# Antibody variants against an HTH marR-type domain-containing protein

The target is an HTH marR-type domain-containing protein from Acidihalobacter aeolianus.

Target sequence: MRLTPRQIRALSMLGKNPVSRATLDEHAGCSNSPALIAGLRRMGLALPCTMVPCRDRDGRKTHYGLYRATGDDRRKIAELLGDSE

Starting Fv, with heavy (HC) and light (LC) chains each numbered sequentially: VH: QVQLVQSGAEMKKPGSSVKVSCKASGGKFNNFIIDWVRQAPGQGLEWMGGIGVRYGTTKYAEKFQGRLTITADRATNTAYMELSSLRFEDTAIYYCARPDYGLPVGDIFVYWGQGTLVTVSS VL: DIVMTQSPLSLPVTPGEPASISCRSNQSLLYKNAVNFLNWYLQRPGQSPQVLIYFAEYRLPGVPDRFSGSGSGTDFTLKISRVEAEDVGVYYCMQDLEEPFTFGPGTKVDIK

In silico complex, binder last:
Amino acid sequence: MRLTPRQIRALSMLGKNPVSRATLDEHAGCSNSPALIAGLRRMGLALPCTMVPCRDRDGRKTHYGLYRATGDDRRKIAELLGDSE
Amino acid sequence: QVQLVQSGAEMKKPGSSVKVSCKASGGKFNNFIIDWVRQAPGQGLEWMGGIGVRYGTTKYAEKFQGRLTITADRATNTAYMELSSLRFEDTAIYYCARPDYGLPVGDIFVYWGQGTLVTVSS
Amino acid sequence: DIVMTQSPLSLPVTPGEPASISCRSNQSLLYKNAVNFLNWYLQRPGQSPQVLIYFAEYRLPGVPDRFSGSGSGTDFTLKISRVEAEDVGVYYCMQDLEEPFTFGPGTKVDIK
Repeated sequence: MRLTPRQIRALSMLGKNPVSRATLDEHAGCSNSPALIAGLRRMGLALPCTMVPCRDRDGRKTHYGLYRATGDDRRKIAELLGDSE
Repeated sequence: QVQLVQSGAEMKKPGSSVKVSCKASGGKFNNFIIDWVRQAPGQGLEWMGGIGVRYGTTKYAEKFQGRLTITADRATNTAYMELSSLRFEDTAIYYCARPDYGLPVGDIFVYWGQGTLVTVSS
Repeated sequence: DIVMTQSPLSLPVTPGEPASISCRSNQSLLYKNAVNFLNWYLQRPGQSPQVLIYFAEYRLPGVPDRFSGSGSGTDFTLKISRVEAEDVGVYYCMQDLEEPFTFGPGTKVDIK
């Protein structure tokens, strides 16, 4: 399967650590991370998203979306990134 | 590039007040939370409270409610903490700290000031 | 308030050998079966604290890979696979799930 550059960047991050929606938008080069994630999920990745609490820059309690790779996701990511070489 | 520079050491008597400053450089001060953490001699770290600089929104650990005031001056990019009714057990190093908003993490303290020793003695 | 404990409180080490530090909380730090709100800091002698690990297991950029975090819920471990001289200092775990944010008492790592 051929991966787009955006997909390679997203998978490389998700394989290492949790990634916020804002971070995916920044590195995908557009405000399109829901579509990017939907595409990755169509490839069989789970990539659960959890709304986690934090303080915003005004010191107020808020929540942000955080994507994680499950154990199965990490195995699939390693295969996908290895096959794209 | 982010720096937090604090005011110098203070010697105080019980019952008095202390005001410690924390001057920020690098980045936009109005977009910061500034937290205060103290460390008594030979002891661990204790979160005291913080301020969202833009609107002046403060939060205080209940232990310090009524004695602690955290403020910010946007004109000078400086946050302050003032602790009143000082006791011997308030002898500590007081740090200011802030998160890094480029990280997808909770409320961790990435940037720290150098610390200000406040000694309370008679 | 969430109470954090650590063991050991003092850990003499030989350079090149592994080290392990335990942290426990009196309440679960696992948020919605997703991430643990547990962080590890190092305070080197005469310095301000620096964060090493967030969400229990993830290293901040620039932190050497000899540092690893593990655990979930109420029990957490920081490991140093091969201690170096610059690793001397006091290690604190810290929870940021609930205010007031609270730290463990610290583990002093020092060369034998």

Every structure and binding outcome here is predicted, and none is measured.

## Target Arg57, Pro18 and Asp58

Serine in place of HC Phe29 ranks better and becomes the working design. The phenylalanine has no steady contact with the target, and the serine only grazes target Arg57. Any benefit is probably indirect: the backbone of HC Asn31 gains a hydrogen bond to Arg57, and HC Pro104 settles against target Leu66. (Residues without an HC or LC label are the target's.)

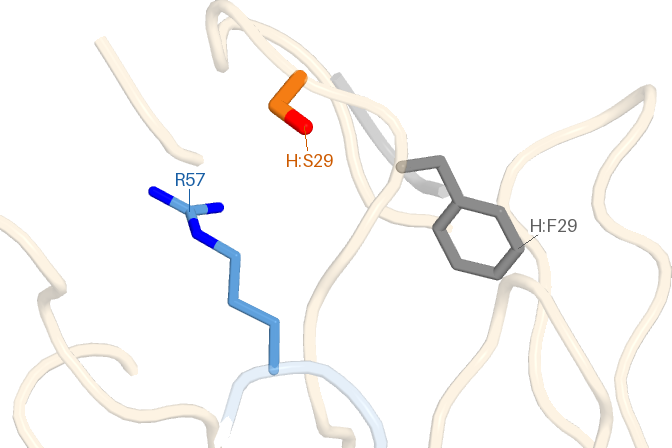
Serine (new side chain, orange) in place of HC Phe29 (old, gray) near target Arg57 (blue), with the old binder laid onto the new pose. Here and below, any dashes link polar atoms that lie close in one sampled model; the description keeps to bonds found in a majority of the models.

Threonine in place of LC Tyr58 scores below the working design and is dropped. The tyrosine lies against Asn17 and Pro18, whereas threonine reaches only Asn17. Aromatic rings stack well on proline, so losing that surface plausibly outweighs a new contact between LC Ala34 and Arg68.

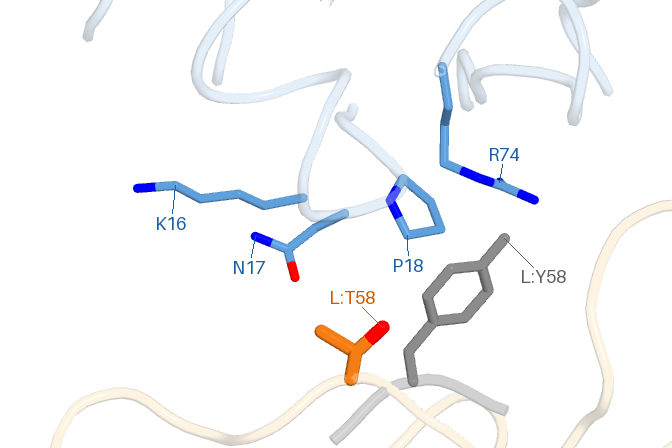
Threonine in place of LC Tyr58, with target Lys16, Asn17, Pro18 and Arg74.

Arginine in place of both HC Tyr55 and LC Tyr58 is predicted to destabilize the complex greatly, and neither mutation is kept. HC Arg55 adds a salt bridge to the tyrosine's contact with Asp58, but sits near the like charge of Arg60. LC Arg58 still covers Asn17 and Pro18 and hydrogen-bonds to the Pro18 backbone. Meanwhile, HC Pro104 and LC Phe55 both leave Leu66. That lost hydrophobic packing may matter, though neither arginine can be singled out.

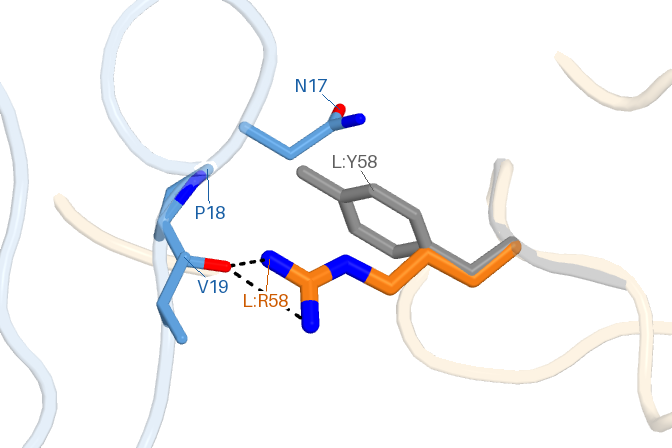
Arginine in place of LC Tyr58 beside target Asn17, Pro18 and Val19, with the old binder laid onto the new pose.

## The target strands at Cys54 and Tyr64

Lysine in place of HC Gly106 is expected to enhance affinity, and it joins the working design. Glycine hardly reaches Tyr64, while lysine rests against both Cys54 and Tyr64, suggesting that its long aliphatic stem fills unused space. Around it, HC Pro104 moves from Leu66 to Pro18, LC Val35 takes up Leu66, and LC Ala34 meets Arg68.

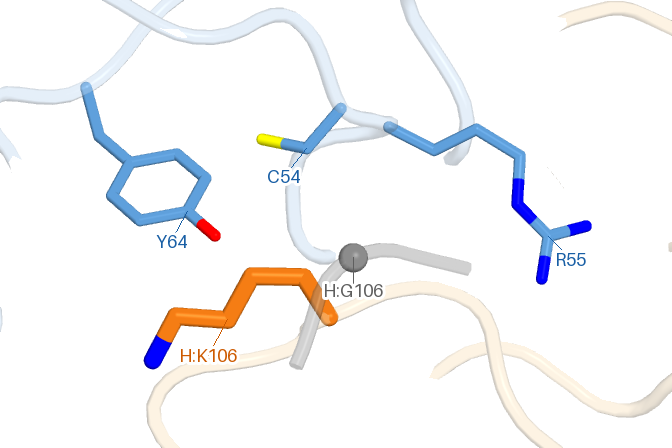
Lysine in place of HC Gly106, with target Cys54, Arg55 and Tyr64.

## The target turn around Asp58

With tyrosine in place of HC Asn31 and alanine in place of HC Arg54, the ranking is about the same, so the working design stands. The tyrosine keeps both the packing and the hydrogen bond to Arg57; that bond comes from the antibody's backbone and needs no particular side chain. The alanine, like the arginine before it, only brushes Asp58.

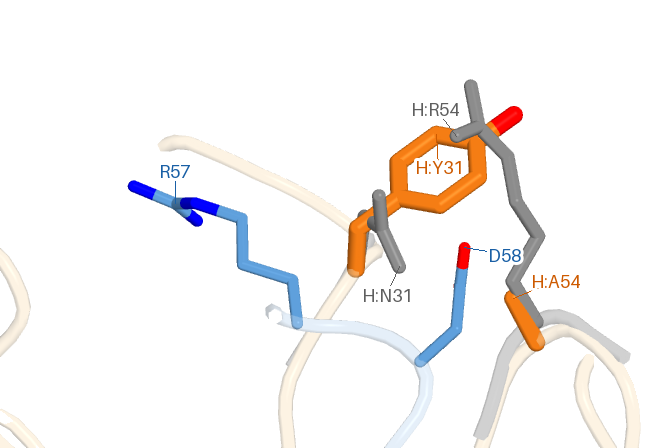
Tyrosine in place of HC Asn31 and alanine in place of HC Arg54, with target Arg57 and Asp58.

Asparagine in place of HC Ser29, together with tryptophan in place of HC Tyr55, scores level with the working design and is set aside. Asparagine makes fuller contact with Arg57 than serine does, tryptophan leans on Asp58 as tyrosine does, and HC Asn31 gains a hydrogen bond to Asp58. These additions bring no evident benefit.

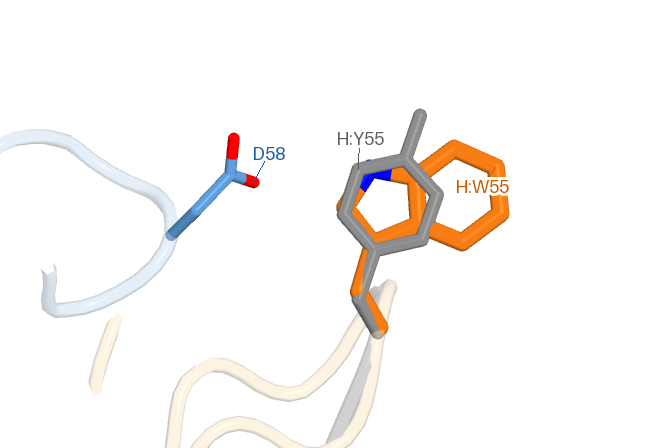
Tryptophan in place of HC Tyr55, beside target Asp58.

Glutamate in place of HC Arg54 leaves predicted affinity essentially unchanged and is not adopted. It replaces a glancing contact with a negative charge near Asp58, and HC Tyr55 loses its hold on that residue. New contacts to Arg57, a hydrogen bond from HC Asn31 and packing from HC Ile33, may compensate.

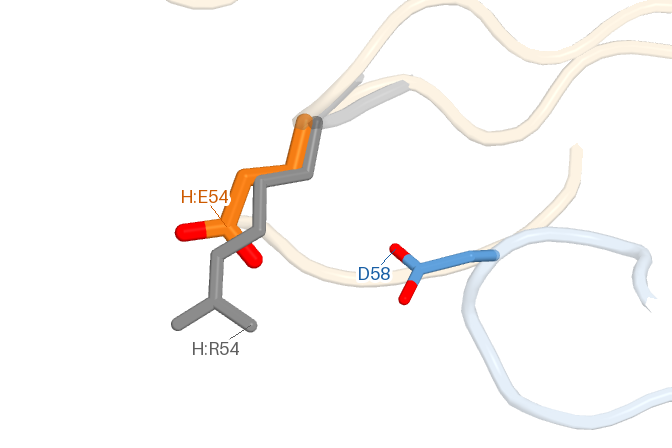
Glutamate in place of HC Arg54, near target Asp58.

Proline in place of HC Tyr55 also ranks about even, and the tyrosine stays. The small ring still sits against Asp58, so this contact apparently has no need of an aromatic side chain.

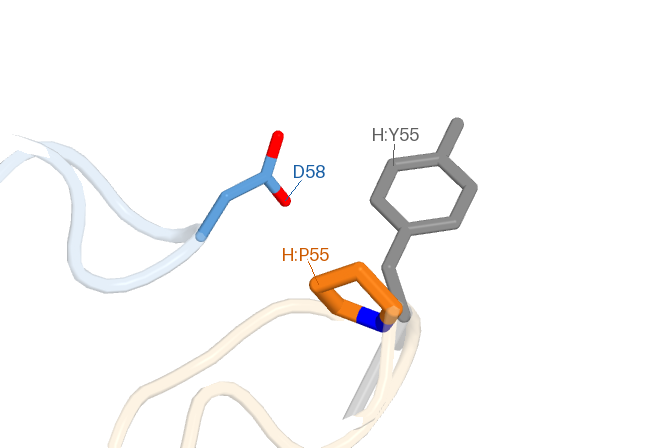
Proline in place of HC Tyr55, beside target Asp58.

A variant with lysine in place of HC Tyr55 and leucine in place of HC Asp107 is more likely to bind, by the model, and both mutations enter the working design. Lysine keeps the packing on Asp58 and adds a salt bridge, though Arg60 is close. Leucine has no steady contact, giving up the aspartate's packing on Cys54 and Arg55, its salt bridge to Arg55 and its hydrogen bond to that residue's backbone.

HC Pro104 also trades Pro18 and a hydrogen bond to Tyr64 for packing on Val19 and a main-chain hydrogen bond with Ser20, while HC Ile33 gains contact with Arg57. The reseated CDR-H3 may explain the gain, but neither mutation is tested alone. Arginine at HC 55 makes the same salt bridge in a variant that ranks far worse, so the bridge is no guarantee.

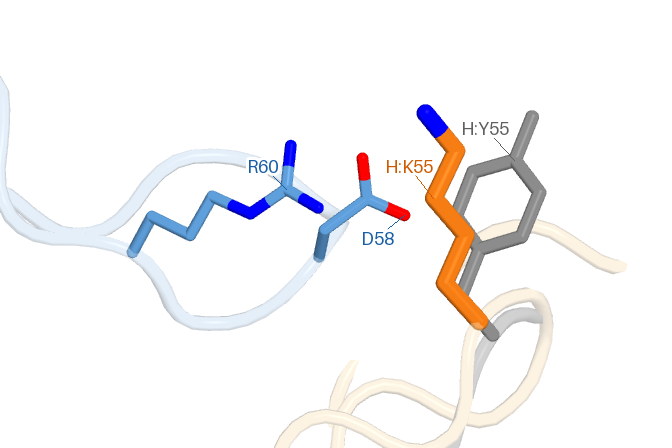
Lysine in place of HC Tyr55, with target Asp58 and Arg60.

## Target Leu66, Arg68 and Arg57

Threonine in place of LC Phe55 is expected to reduce affinity, so the phenylalanine stays. Its ring packs against Leu66, whereas threonine makes no lasting contact. HC Val105 moves onto Leu66 and LC Val35 onto Val52, but Arg68 loses both its hydrogen bond with the LC Asn33 backbone and its contact with LC Ala34. The ring may therefore also help position CDR-L1.

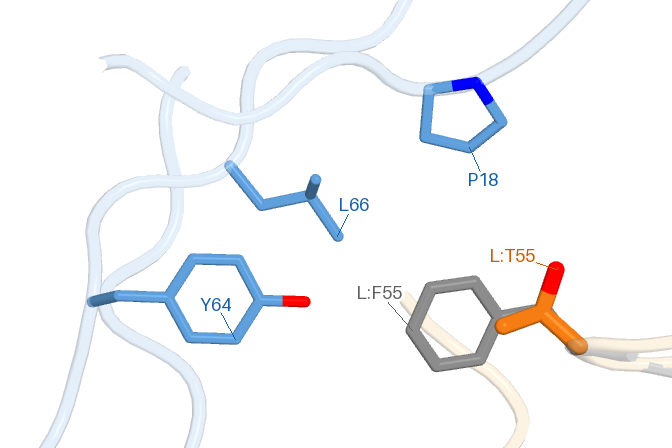
Threonine in place of LC Phe55, with target Pro18, Tyr64 and Leu66.

Glutamine in place of HC Gly52, paired with phenylalanine in place of LC Leu97, ranks worse and is discarded. Where glycine only skims the turn, glutamine hydrogen-bonds to the Arg57 backbone and presses on Asp58. The phenylalanine loses the leucine's faint contact with Pro53. Elsewhere, HC Ile33 leaves Gly59 and LC Lys32 leaves Thr50, while HC Pro104 reaches Thr23 and LC Tyr31 hydrogen-bonds to His63. The added bulk may shift the fit, but the contacts give no clear cause.

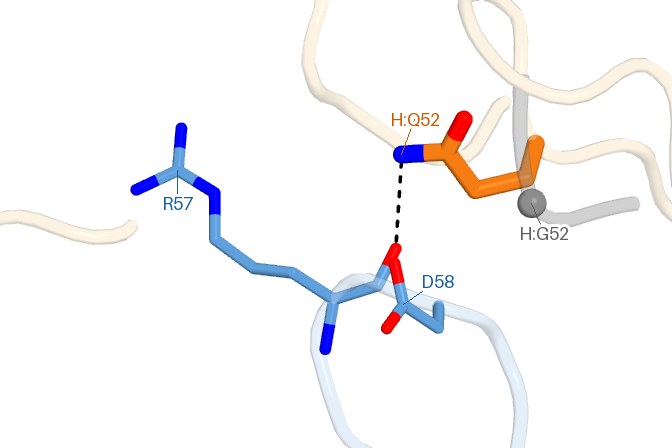
Glutamine in place of HC Gly52, with target Arg57 and Asp58.

Arginine in place of LC Val35 is predicted to destabilize the complex and is not carried forward. Valine offers Leu66 a compact hydrophobic partner; arginine gives that up and brings positive charge near Arg68. Repulsion would explain why LC Asn33 and LC Ala34 both release Arg68. LC Lys32 also leaves Thr50, and a new hydrogen bond from LC Tyr31 to His63 seems not to compensate.

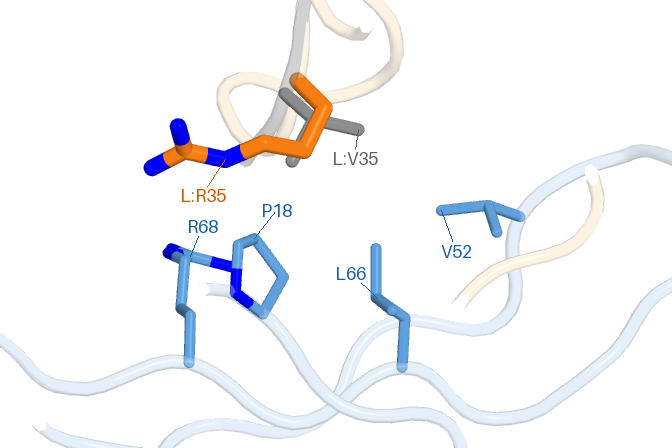
Arginine in place of LC Val35, with target Pro18, Val52, Leu66 and Arg68.

## Target Arg55 and Arg57

Leucine in place of LC Phe101 makes little difference to the ranking, and the working design is retained. The ring's contact with Arg55 disappears, as does that of LC Phe37 with Val52. Neither seems essential.

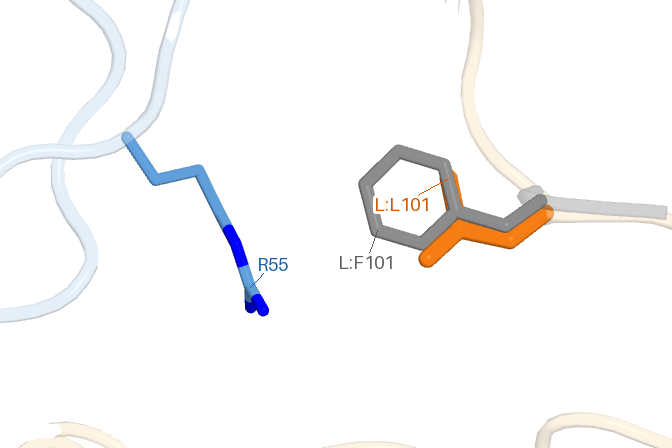
Leucine in place of LC Phe101, near target Arg55.

Proline in place of HC Ser29 scores about the same, and the serine remains. The faint contact with Arg57 goes, and LC Phe37 again slips off Val52. This fits the idea that serine's earlier advantage comes from removing the phenylalanine more than from touching the target.

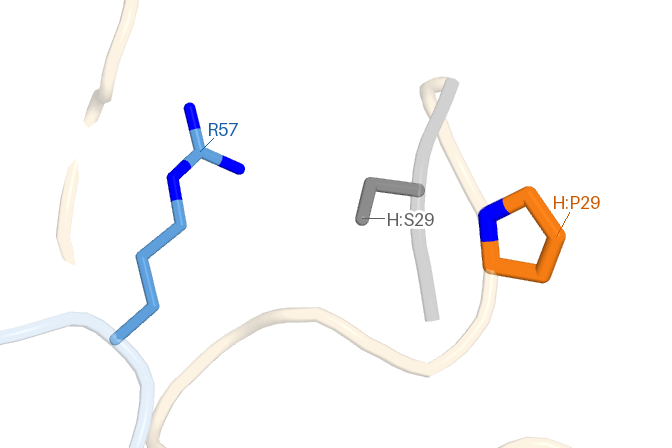
Proline in place of HC Ser29, near target Arg57.

Valine in place of HC Asn31 is about as likely to bind, by the model, and is not taken up. It preserves the packing and backbone hydrogen bond to Arg57. HC Ser29 gains a hydrogen bond to Arg57, while HC Ile33 loses that residue and HC Lys55 loses its salt bridge to Asp58, with no clear net cost.

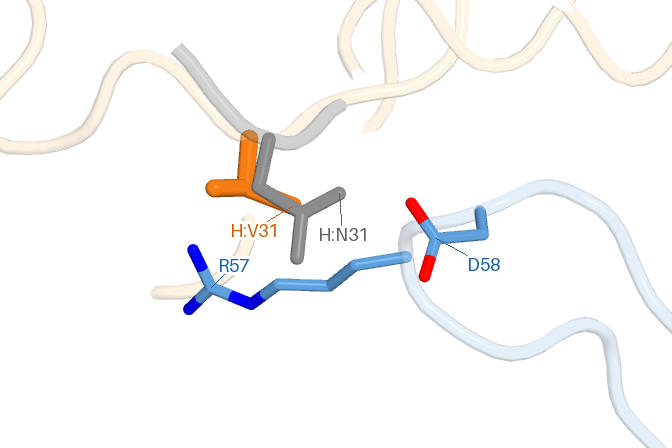
Valine in place of HC Asn31, with target Arg57 and Asp58.

## The whole interface

The best design carries HC Ser29, HC Lys55, HC Lys106 and HC Leu107. It ranks far better than the start, and its interface is predicted with confidence.

Its sequence: VH: QVQLVQSGAEMKKPGSSVKVSCKASGGKSNNFIIDWVRQAPGQGLEWMGGIGVRKGTTKYAEKFQGRLTITADRATNTAYMELSSLRFEDTAIYYCARPDYGLPVKLIFVYWGQGTLVTVSS VL: DIVMTQSPLSLPVTPGEPASISCRSNQSLLYKNAVNFLNWYLQRPGQSPQVLIYFAEYRLPGVPDRFSGSGSGTDFTLKISRVEAEDVGVYYCMQDLEEPFTFGPGTKVDIK

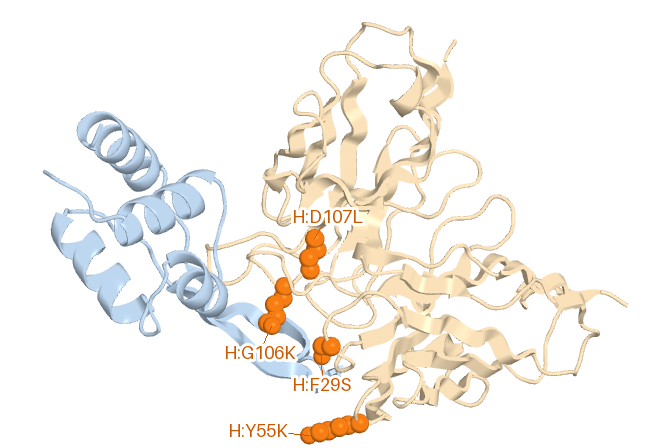
The final complex, with the target pale blue, the binder pale orange and side chains that differ from the start as orange spheres.

The predictions favor nonpolar cover from the light chain: an aromatic ring at LC 58 over Pro18, and another at LC 55 with a compact hydrophobe at LC 35 against Leu66. They also favor keeping CDR-L1 against Arg68. In CDR-H3, a long side chain at HC 106 suits Cys54 and Tyr64, and the best design pairs the HC Pro104 backbone with Ser20. HC Asp35 on Arg55, HC Ile33 and HC Tyr101 on Arg57, and LC Tyr31 along Thr50, Val52 and Pro53 also carry the interface, though none is mutated here.

Around Arg57 and Asp58, HC 29, 31, 54 and 55 accept varied side chains, with serine preferred to phenylalanine at HC 29 and lysine at HC 55 favored in company with HC Leu107. The predictions argue against shrinking LC Phe55 or LC Tyr58, placing positive charge beside Arg68, or assuming that an extra salt bridge or hydrogen bond will pay for lost packing.